Minibinder mutations against a MaoC-like domain protein

The binder covers a surface made of an exposed strand edge and the neighbouring helices and loops on a MaoC-like domain-containing protein from Clostridium saccharobutylicum DSM 13864. It is an 83-residue minibinder that pairs its first strand with that edge, while its first helix, second strand and C-terminus meet the surrounding surface.

Target sequence: MMNVTVKESAAEIIKEEGTLWRNFSKQEIADFSHLTGDTNSIHLTENPVVQGLLILKELCDTTKSNNIEVKYVHPVYGENPVYIKRDGNTIIGYSGQALCFQAALL

Starting binder: MSEKEEKEALKAQLEALGFDPKNRKMSKRKRKELSKIEEEIEKGEVKSITVKLLKKGPNGKIEYELRVRRKNGSEVKLKFKTQ

Backbone model:
Amino acid sequence: MMNVTVKESAAEIIKEEGTLWRNFSKQEIADFSHLTGDTNSIHLTENPVVQGLLILKELCDTTKSNNIEVKYVHPVYGENPVYIKRDGNTIIGYSGQALCFQAALL
Amino acid sequence: MSEKEEKEALKAQLEALGFDPKNRKMSKRKRKELSKIEEEIEKGEVKSITVKLLKKGPNGKIEYELRVRRKNGSEVKLKFKTQ
């Protein structure tokens, strides 16, 4: 039985404590939409979806790497804490019980 | 996860990345390419969607590549820039 080797399950990630990474405010999300010209209304509501590109940008800043590829699994919502766990060149991000993204440092 | 849930998740990923084919601020060519990807998702032909950073500029400006991996092993790569 494989355990934690090929995982997209939030339940398995919850067993391993991550580090608080970001909690994106509604204002940050709105500012990013205006800066980038992405005005999709899902980013501008009372419960906004965080842009995948904002997540990518913040991961680049956190890791000090520009060589990164991200798979998005579940939306990240504003005003909710996002935790990450880094294992070598792999970063897993989750919020609440949801696995939200997986990143590979290339 | 059901096939319906899988398709809905892939479409939601495109939307969260700003790749909504209904977004009128995107060029007609890019909208057509994204519409094709949505059709392939609906047909169950897409395995995964990823984004790779290509270039990082100031003030949140980036150049990036959307990668759509198909179940048959082929891949579509589309390059974008933020404004």
């Amino acid at each position: 039985m494989m355990n934690v080797t090929v995982k997209e399950s939030a339940a398995e990630i919850i067993k391993e404590e991550g580090t608080l990474w970001r909690n994106f405010s509604k204002q940050e999300i709105a500012d990013f939409s205006h800066l980038t010209g992405d005005t999709n209304s899902i980013h501008l509501t009372e419960n906004p979806v965080v842009q995948g590109l904002l997540i990518l940008k913040e991961l680049c800043d956190t890791t000090k790497s520009n060589n990164i590829e991200v798979k998005y699994v579940h939306p990240v919502y504003g005003e909710n804490p996002v935790y990450i766990k880094r294992d070598g060149n792999t970063i897993i991000g989750y919020s609440g019980q949801a696995l939200c993204f997986q990143a590979a440092l290339l | 996860m059901s096939e319906k849930e899988e398709k809905e998740a892939l479409k939601a990923q495109l939307e969260a990345l700003g790749f909504d084919p209904k977004n009128r601020k995107m060029s007609k060519r890019k909208r057509k390419e994204l519409s094709k990807i949505e059709e392939e998702i609906e047909k169950g032909e897409v395995k995964s969607i990823t984004v790779k950073l290509l270039k990082k500029g100031p003030n949140g400006k980036i150049e990036y590549e959307l990668r759509v991996r198909r179940k048959n092993g082929s891949e579509v790569k589309l390059k974008f820039k933020t404004q």

Every structure and outcome here reflects how a prediction model sees the interface, and none was measured in a lab. Each mutant is compared with the template, meaning the best design so far. All mutations are in the binder.

With p.Lys52Tyr, predicted affinity falls. Lys52, in the binder's first strand, lies against target Glu69 and Leu106, whereas the tyrosine mutant cannot be placed reliably on the target. A flexible, positive side chain may suit the acidic neighbour better than a rigid ring, but there are no dependable new contacts to compare.

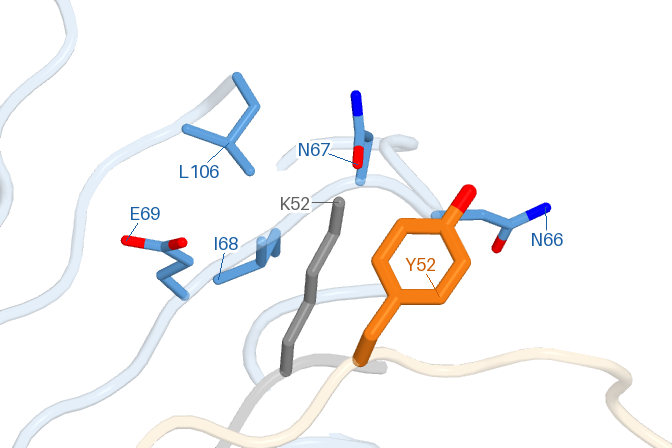
The p.Lys52Tyr site, with the old side chain in gray, the new one in orange and target residues, including Glu69 and Leu106, in blue. In every panel, a dashed line is a polar contact in that particular model; the text counts only contacts that most of the models share.

The p.Leu53Met mutant comes out ahead in the prediction and becomes the template. The binder's leucine, also in the first strand, touches target Leu56 and Asn66 and makes a backbone hydrogen bond with target Ile68. Methionine keeps all of this and also reaches target Cys60, so its longer, unbranched chain probably fills this largely nonpolar site better.

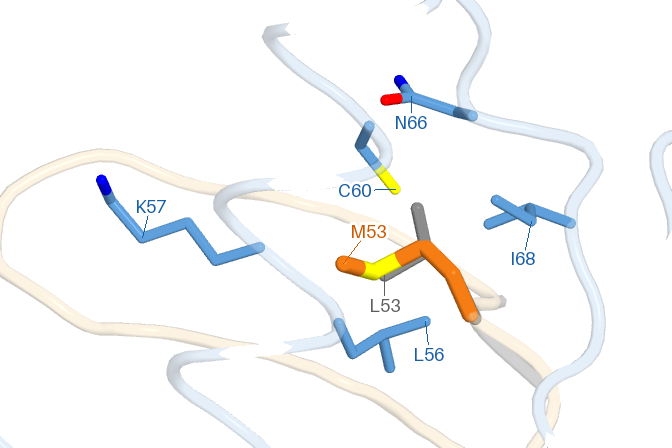
The p.Leu53Met site with target Leu56, Cys60, Asn66 and Ile68.

Predicted affinity holds level with p.Leu10Ala, and the template stays. Neither leucine nor alanine at this position in the first helix makes lasting contact with the target, which fits the lack of effect.

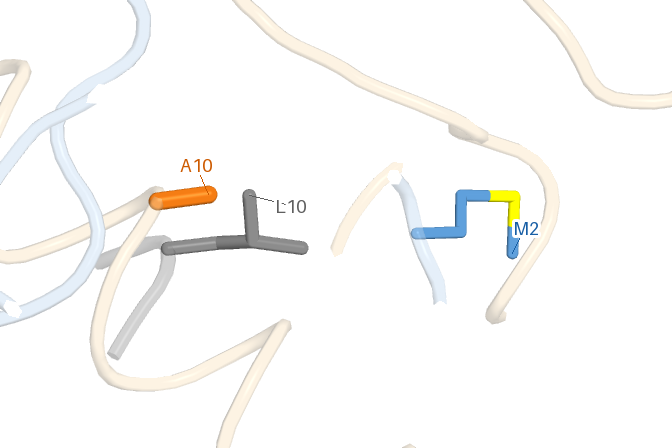
The p.Leu10Ala site with target Met2.

With p.Ala12Leu, predicted affinity rises, and the mutation is carried forward. Ala12, in the binder's first helix, only grazes target Pro75, while leucine rests against target Val73 and His74. The gain plausibly comes from a larger hydrophobic side chain covering the loop that follows the target's edge strand.

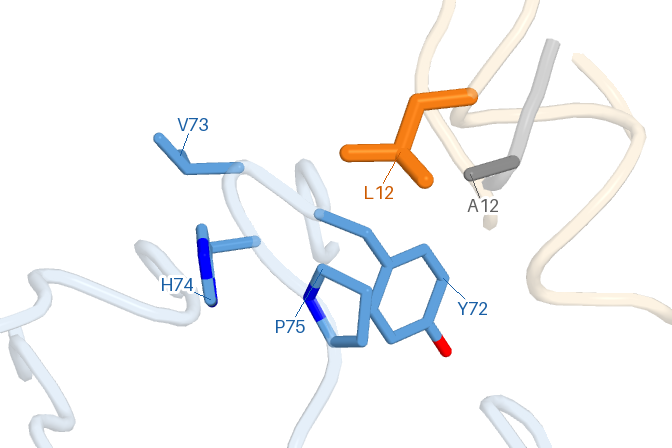
The p.Ala12Leu site with target Tyr72, Val73, His74 and Pro75.

The p.Ile62Met mutant is about even with the template and is not kept. Both side chains reach from the second strand to target Phe32 and Leu53, so methionine seems an equivalent hydrophobic cover. Elsewhere, binder Gln13 moves its hydrogen bond from the backbone of target Tyr72 to that of His74, and binder Glu15 picks up target Asn40, with no net benefit.

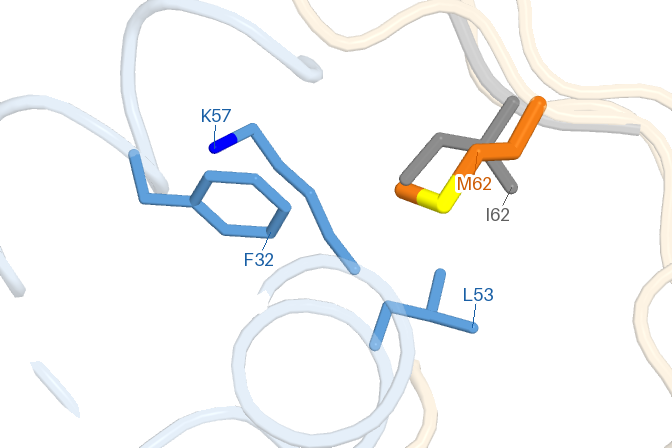
The p.Ile62Met site with target Phe32, Leu53 and Lys57.

Predicted affinity falls sharply with p.Tyr64Glu. Tyrosine in the second strand leans on target Leu53, and glutamate still does, but it puts a charge where an aromatic ring met a nonpolar side chain. That mismatch is a likely cause. Other contacts rearrange too, with binder Val51 losing target Tyr72 and binder Met53 losing target Asn66.

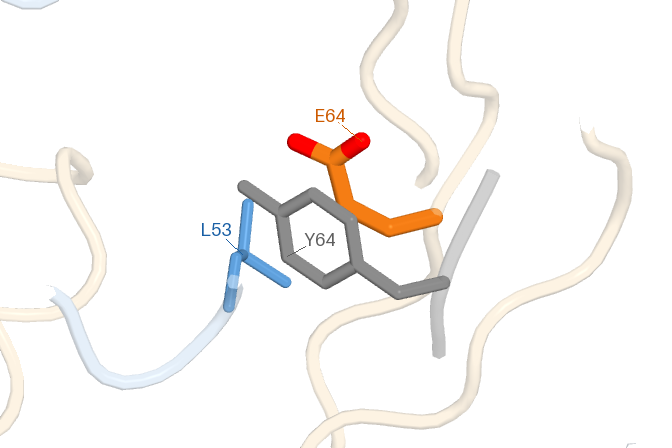
The p.Tyr64Glu site with target Leu53.

The p.Asn59Val mutant comes out behind in the prediction. Asn59, in a binder loop, just brushes target Leu35, and valine makes fuller contact with it, so the contacts do not explain the loss. One possibility is that the loop needs a backbone shape that asparagine adopts more easily than branched valine.

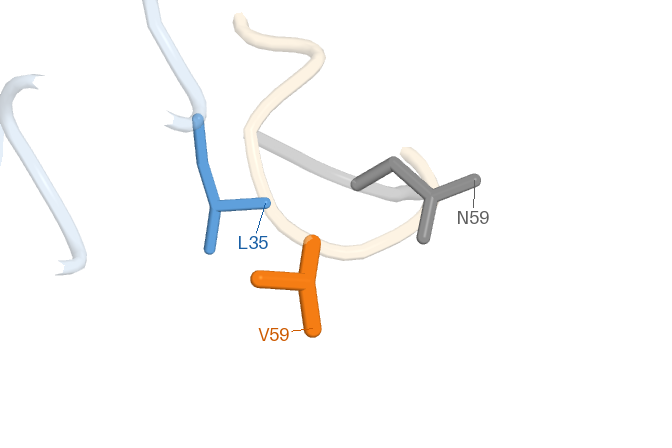
The p.Asn59Val site with target Leu35.

With p.Ile62Leu, predicted affinity is essentially unchanged, so isoleucine stays. Leucine keeps target Phe32 but lets go of target Leu53. Binder Met53 loses its backbone bond to target Ile68 while reaching target Lys57, and binder Val51 gains target Leu56 and Val70. These changes may roughly cancel.

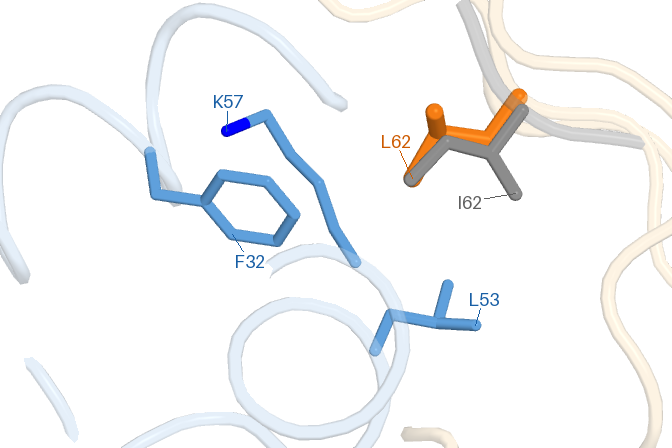
The p.Ile62Leu site with target Phe32, Leu53 and Lys57.

The p.Ala16Tyr mutant draws level in the prediction and is not adopted. Ala16, in the binder's first helix, touches target Tyr72 and forms a backbone hydrogen bond with target Gly52. Tyrosine preserves both and extends to target Val49, His74 and Pro75. There appears to be room for a ring here, but the added contact brings no clear advantage.

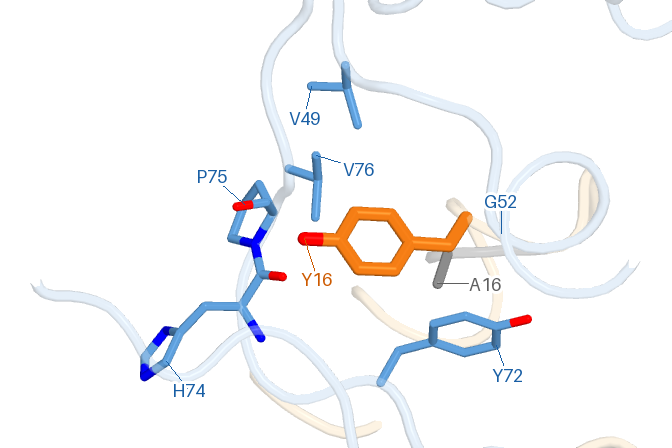
The p.Ala16Tyr site with target Val49, Gly52, Tyr72, His74 and Pro75.

Predicted affinity falls with p.Asp20Glu. Neither acid at this binder loop position has a stable partner on the target, yet the mutant docks differently. Direct contacts offer no explanation, though the shorter aspartate may help hold the loop's shape.

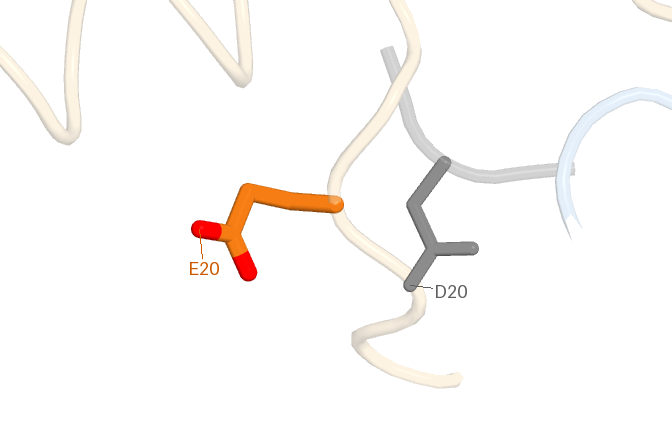
The p.Asp20Glu site, with the old binder laid onto the new pose and no target residue near enough to draw.

The p.Gln13Trp mutant comes out behind in the prediction. Gln13, in the binder's first helix, lies against target Lys71 and Tyr72 and hydrogen-bonds to the Tyr72 backbone. The mutant sits differently on the target, with tryptophan against target Leu56 instead. The bulky ring probably cannot reproduce glutamine's polar fit at the strand edge.

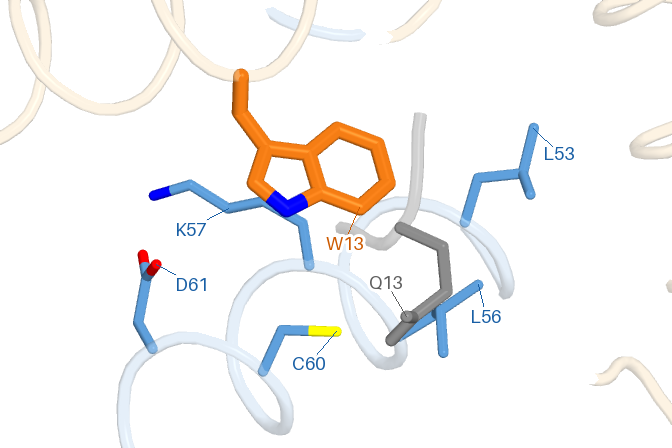
The p.Gln13Trp site with target Leu53, Leu56 and Cys60, the old binder laid onto the new pose.

With p.Gln83Gly, the prediction hardly moves and the template is retained. The binder's last residue hydrogen-bonds to target Thr36 backbone to backbone. Glycine does this too, suggesting that the side chain is dispensable.

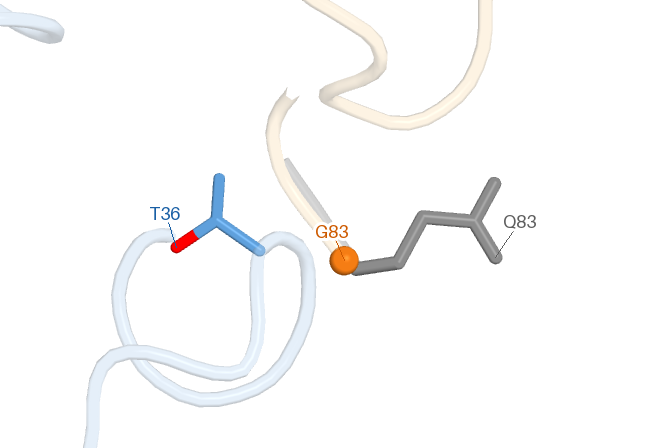
The p.Gln83Gly site with target Thr36.

Predicted affinity falls with p.Met53Ile. Isoleucine keeps target Leu56 and Cys60 and the backbone bond to target Ile68, but trades contact with target Asn66 for packing against Ile68. Among other shifts, binder Lys52 loses a hydrogen bond to target Asn67, and binder Ile62 leaves target Phe32. Reaching Cys60 is evidently not enough, and a side chain branched next to the backbone may fit less well than flexible methionine.

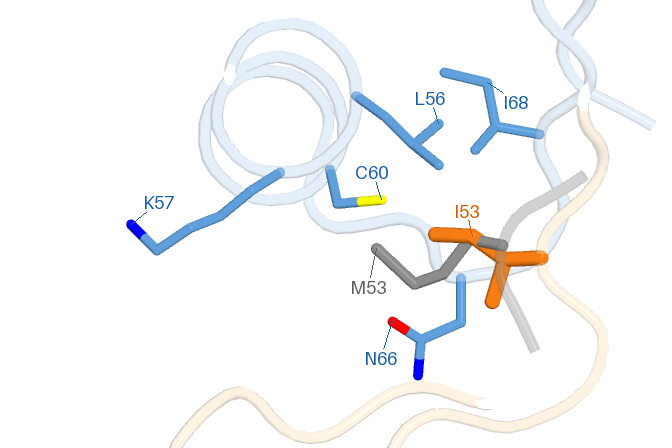
The p.Met53Ile site with target Leu56, Cys60, Asn66 and Ile68.

The p.Phe19Ile mutant comes out ahead in the prediction and takes over as the template. This binder loop residue has no persistent target contact before or after, but binder Val51 now settles against target Leu56 and Val70. The effect is presumably indirect, perhaps through the binder's own packing. The same Val51 contacts appear with p.Ile62Leu without a net gain, so they may not be the whole explanation.

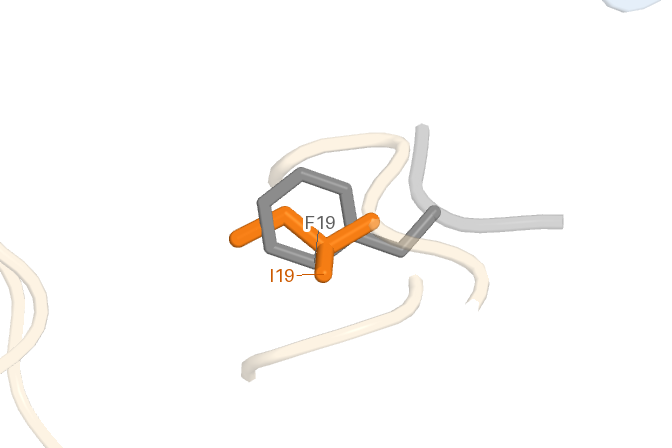
The p.Phe19Ile site, with no target residue near enough to draw.

With p.Ala9Arg, predicted affinity falls steeply. Neither residue at this first-helix position holds a steady contact with the target, but the binder shifts. Its Leu12, Ala16 and Leu17 lose target Val73, Tyr72 and Leu53, respectively. A long, charged side chain here may keep the helix from seating properly.

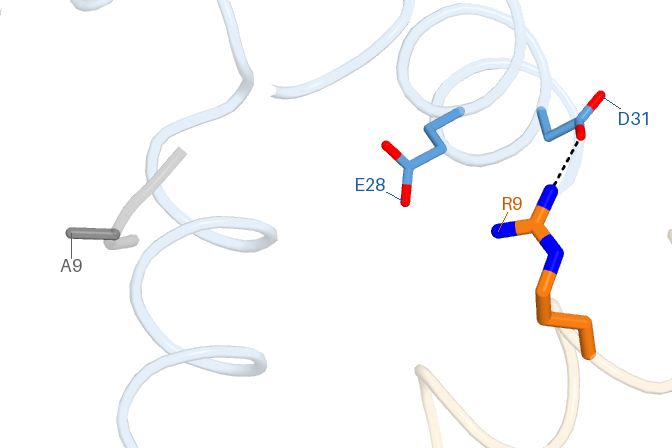
The p.Ala9Arg site with target Glu28 and Asp31, the old binder laid onto the new pose.

The p.Gln13Leu mutant comes out far behind in the prediction. Glutamine's contacts with target Lys71 and Tyr72 disappear, and in a different docking arrangement leucine only skims target Cys60 and Asn66. Leucine is close to glutamine in size but has no side-chain hydrogen-bonding group. Together with the tryptophan result, this suggests that the amide helps locate the helix.

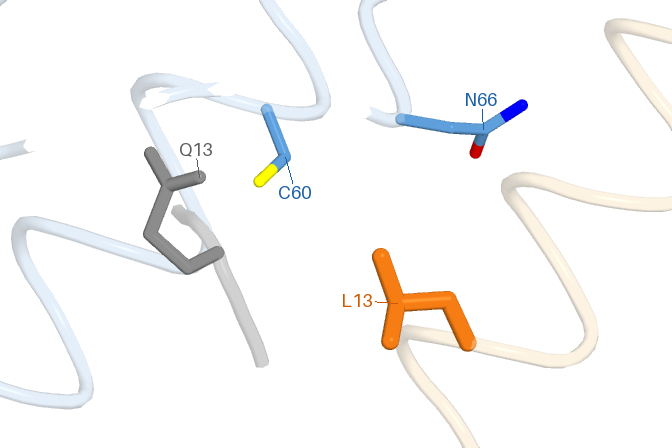
The p.Gln13Leu site with target Cys60 and Asn66, the old binder laid onto the new pose.

Predicted affinity falls a long way with p.Gly60Asp. Gly60, in a binder loop, makes only glancing contact with target Leu35 and Thr36. Aspartate forms a salt bridge with target Lys57, but packing is reshuffled elsewhere, and binder Leu12, Ala16 and Val51 lose target Val73, Tyr72 and Leu56, respectively. Glycine's small size or backbone freedom probably matters more than the new charge pair.

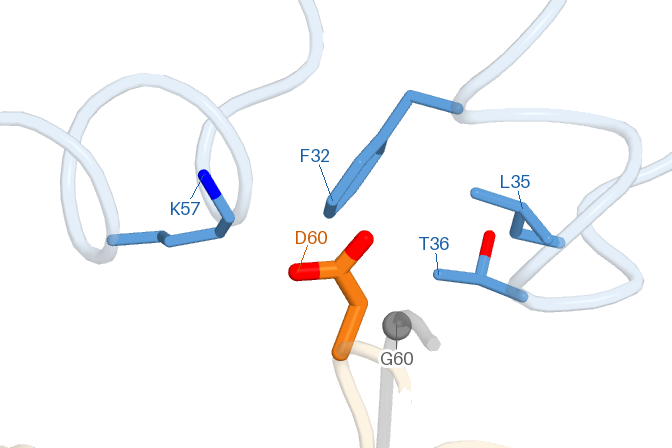
The p.Gly60Asp site with target Phe32, Leu35, Thr36 and Lys57.

The p.Ile62Phe mutant comes out behind in the prediction. In the current template, isoleucine touches target Phe32, Leu53 and Lys57, and phenylalanine adds target Thr36. Binder Met53 loses its backbone bond to target Ile68, although p.Ile62Leu loses it too at no net cost. Since methionine and leucine are tolerated, the ring may simply be too bulky or rigid.

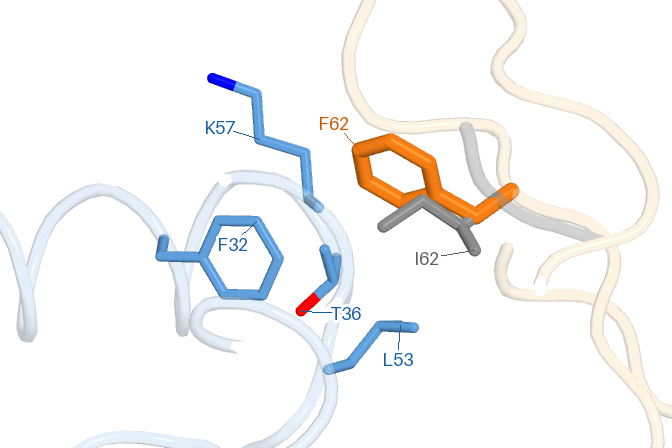
The p.Ile62Phe site with target Phe32, Thr36, Leu53 and Lys57.

With p.Ala16Gly, predicted affinity falls sharply. The backbone bond to target Gly52 survives, but the contact with target Tyr72 goes and the binder shifts, losing packing at its Leu17 and Val51. Alanine and tyrosine both serve here, so the position seems to need a side chain, either to meet Tyr72 or to steady a helix that glycine would loosen.

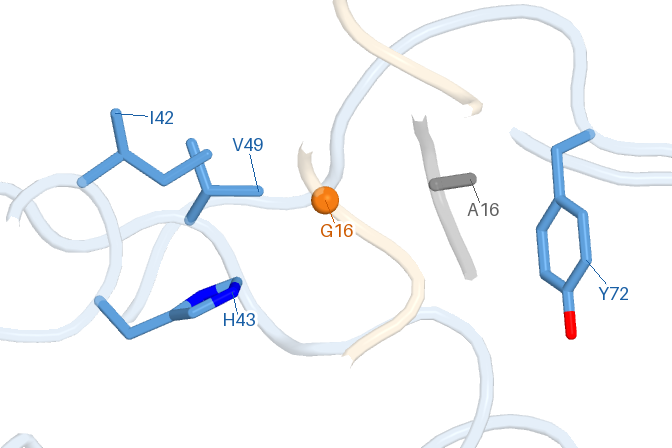
The p.Ala16Gly site with target Ile42, His43, Val49 and Tyr72.

The best design overall is p.Ala12Leu/p.Phe19Ile/p.Leu53Met. It comes out far ahead of the starting binder in the prediction, and its interface is modelled with confidence.

Final binder: MSEKEEKEALKLQLEALGIDPKNRKMSKRKRKELSKIEEEIEKGEVKSITVKMLKKGPNGKIEYELRVRRKNGSEVKLKFKTQ

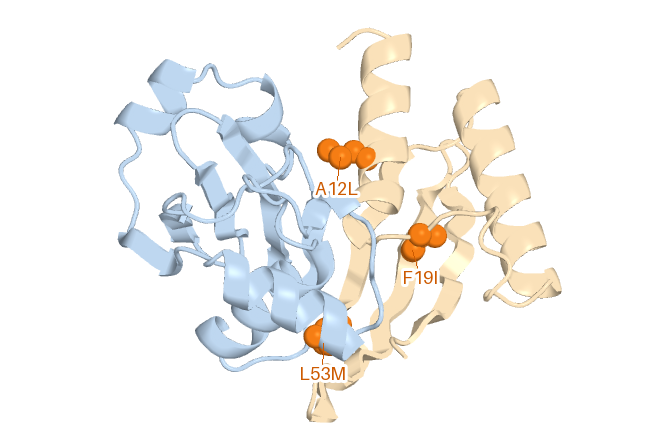
The final complex, with the target in pale blue, the binder in pale orange and the side chains of p.Ala12Leu/p.Phe19Ile/p.Leu53Met as orange spheres.

Against this target, the predictions favor a binder strand that pairs with target Ile68 and Val70 through the backbone of binder positions 53 and 51. Methionine is preferred over leucine or isoleucine at 53, beside target Leu56 and Cys60, and lysine over tyrosine at 52. In the binder's helix, they favor a hydrophobic leucine at 12 against target Val73, glutamine at 13 to bond with the target backbone, and at least a methyl group at 16 against target Tyr72. In the second strand, they favor a medium-sized, nonaromatic hydrophobic residue at 62 and tyrosine over glutamate at 64, covering target Phe32 and Leu53. Salt bridges from binder Lys56 and Arg69 to target Asp61 and Glu69 also appear in the model, though no mutant changes those residues.

Away from the main contacts, the predictions favor isoleucine at binder position 19 and keeping binder Ala9, Asp20, Asn59 and Gly60. They argue against arginine at 9, leucine or tryptophan at 13, glycine at 16, phenylalanine at 62, and an acid at 60 or 64, even where the replacement gains a contact of its own.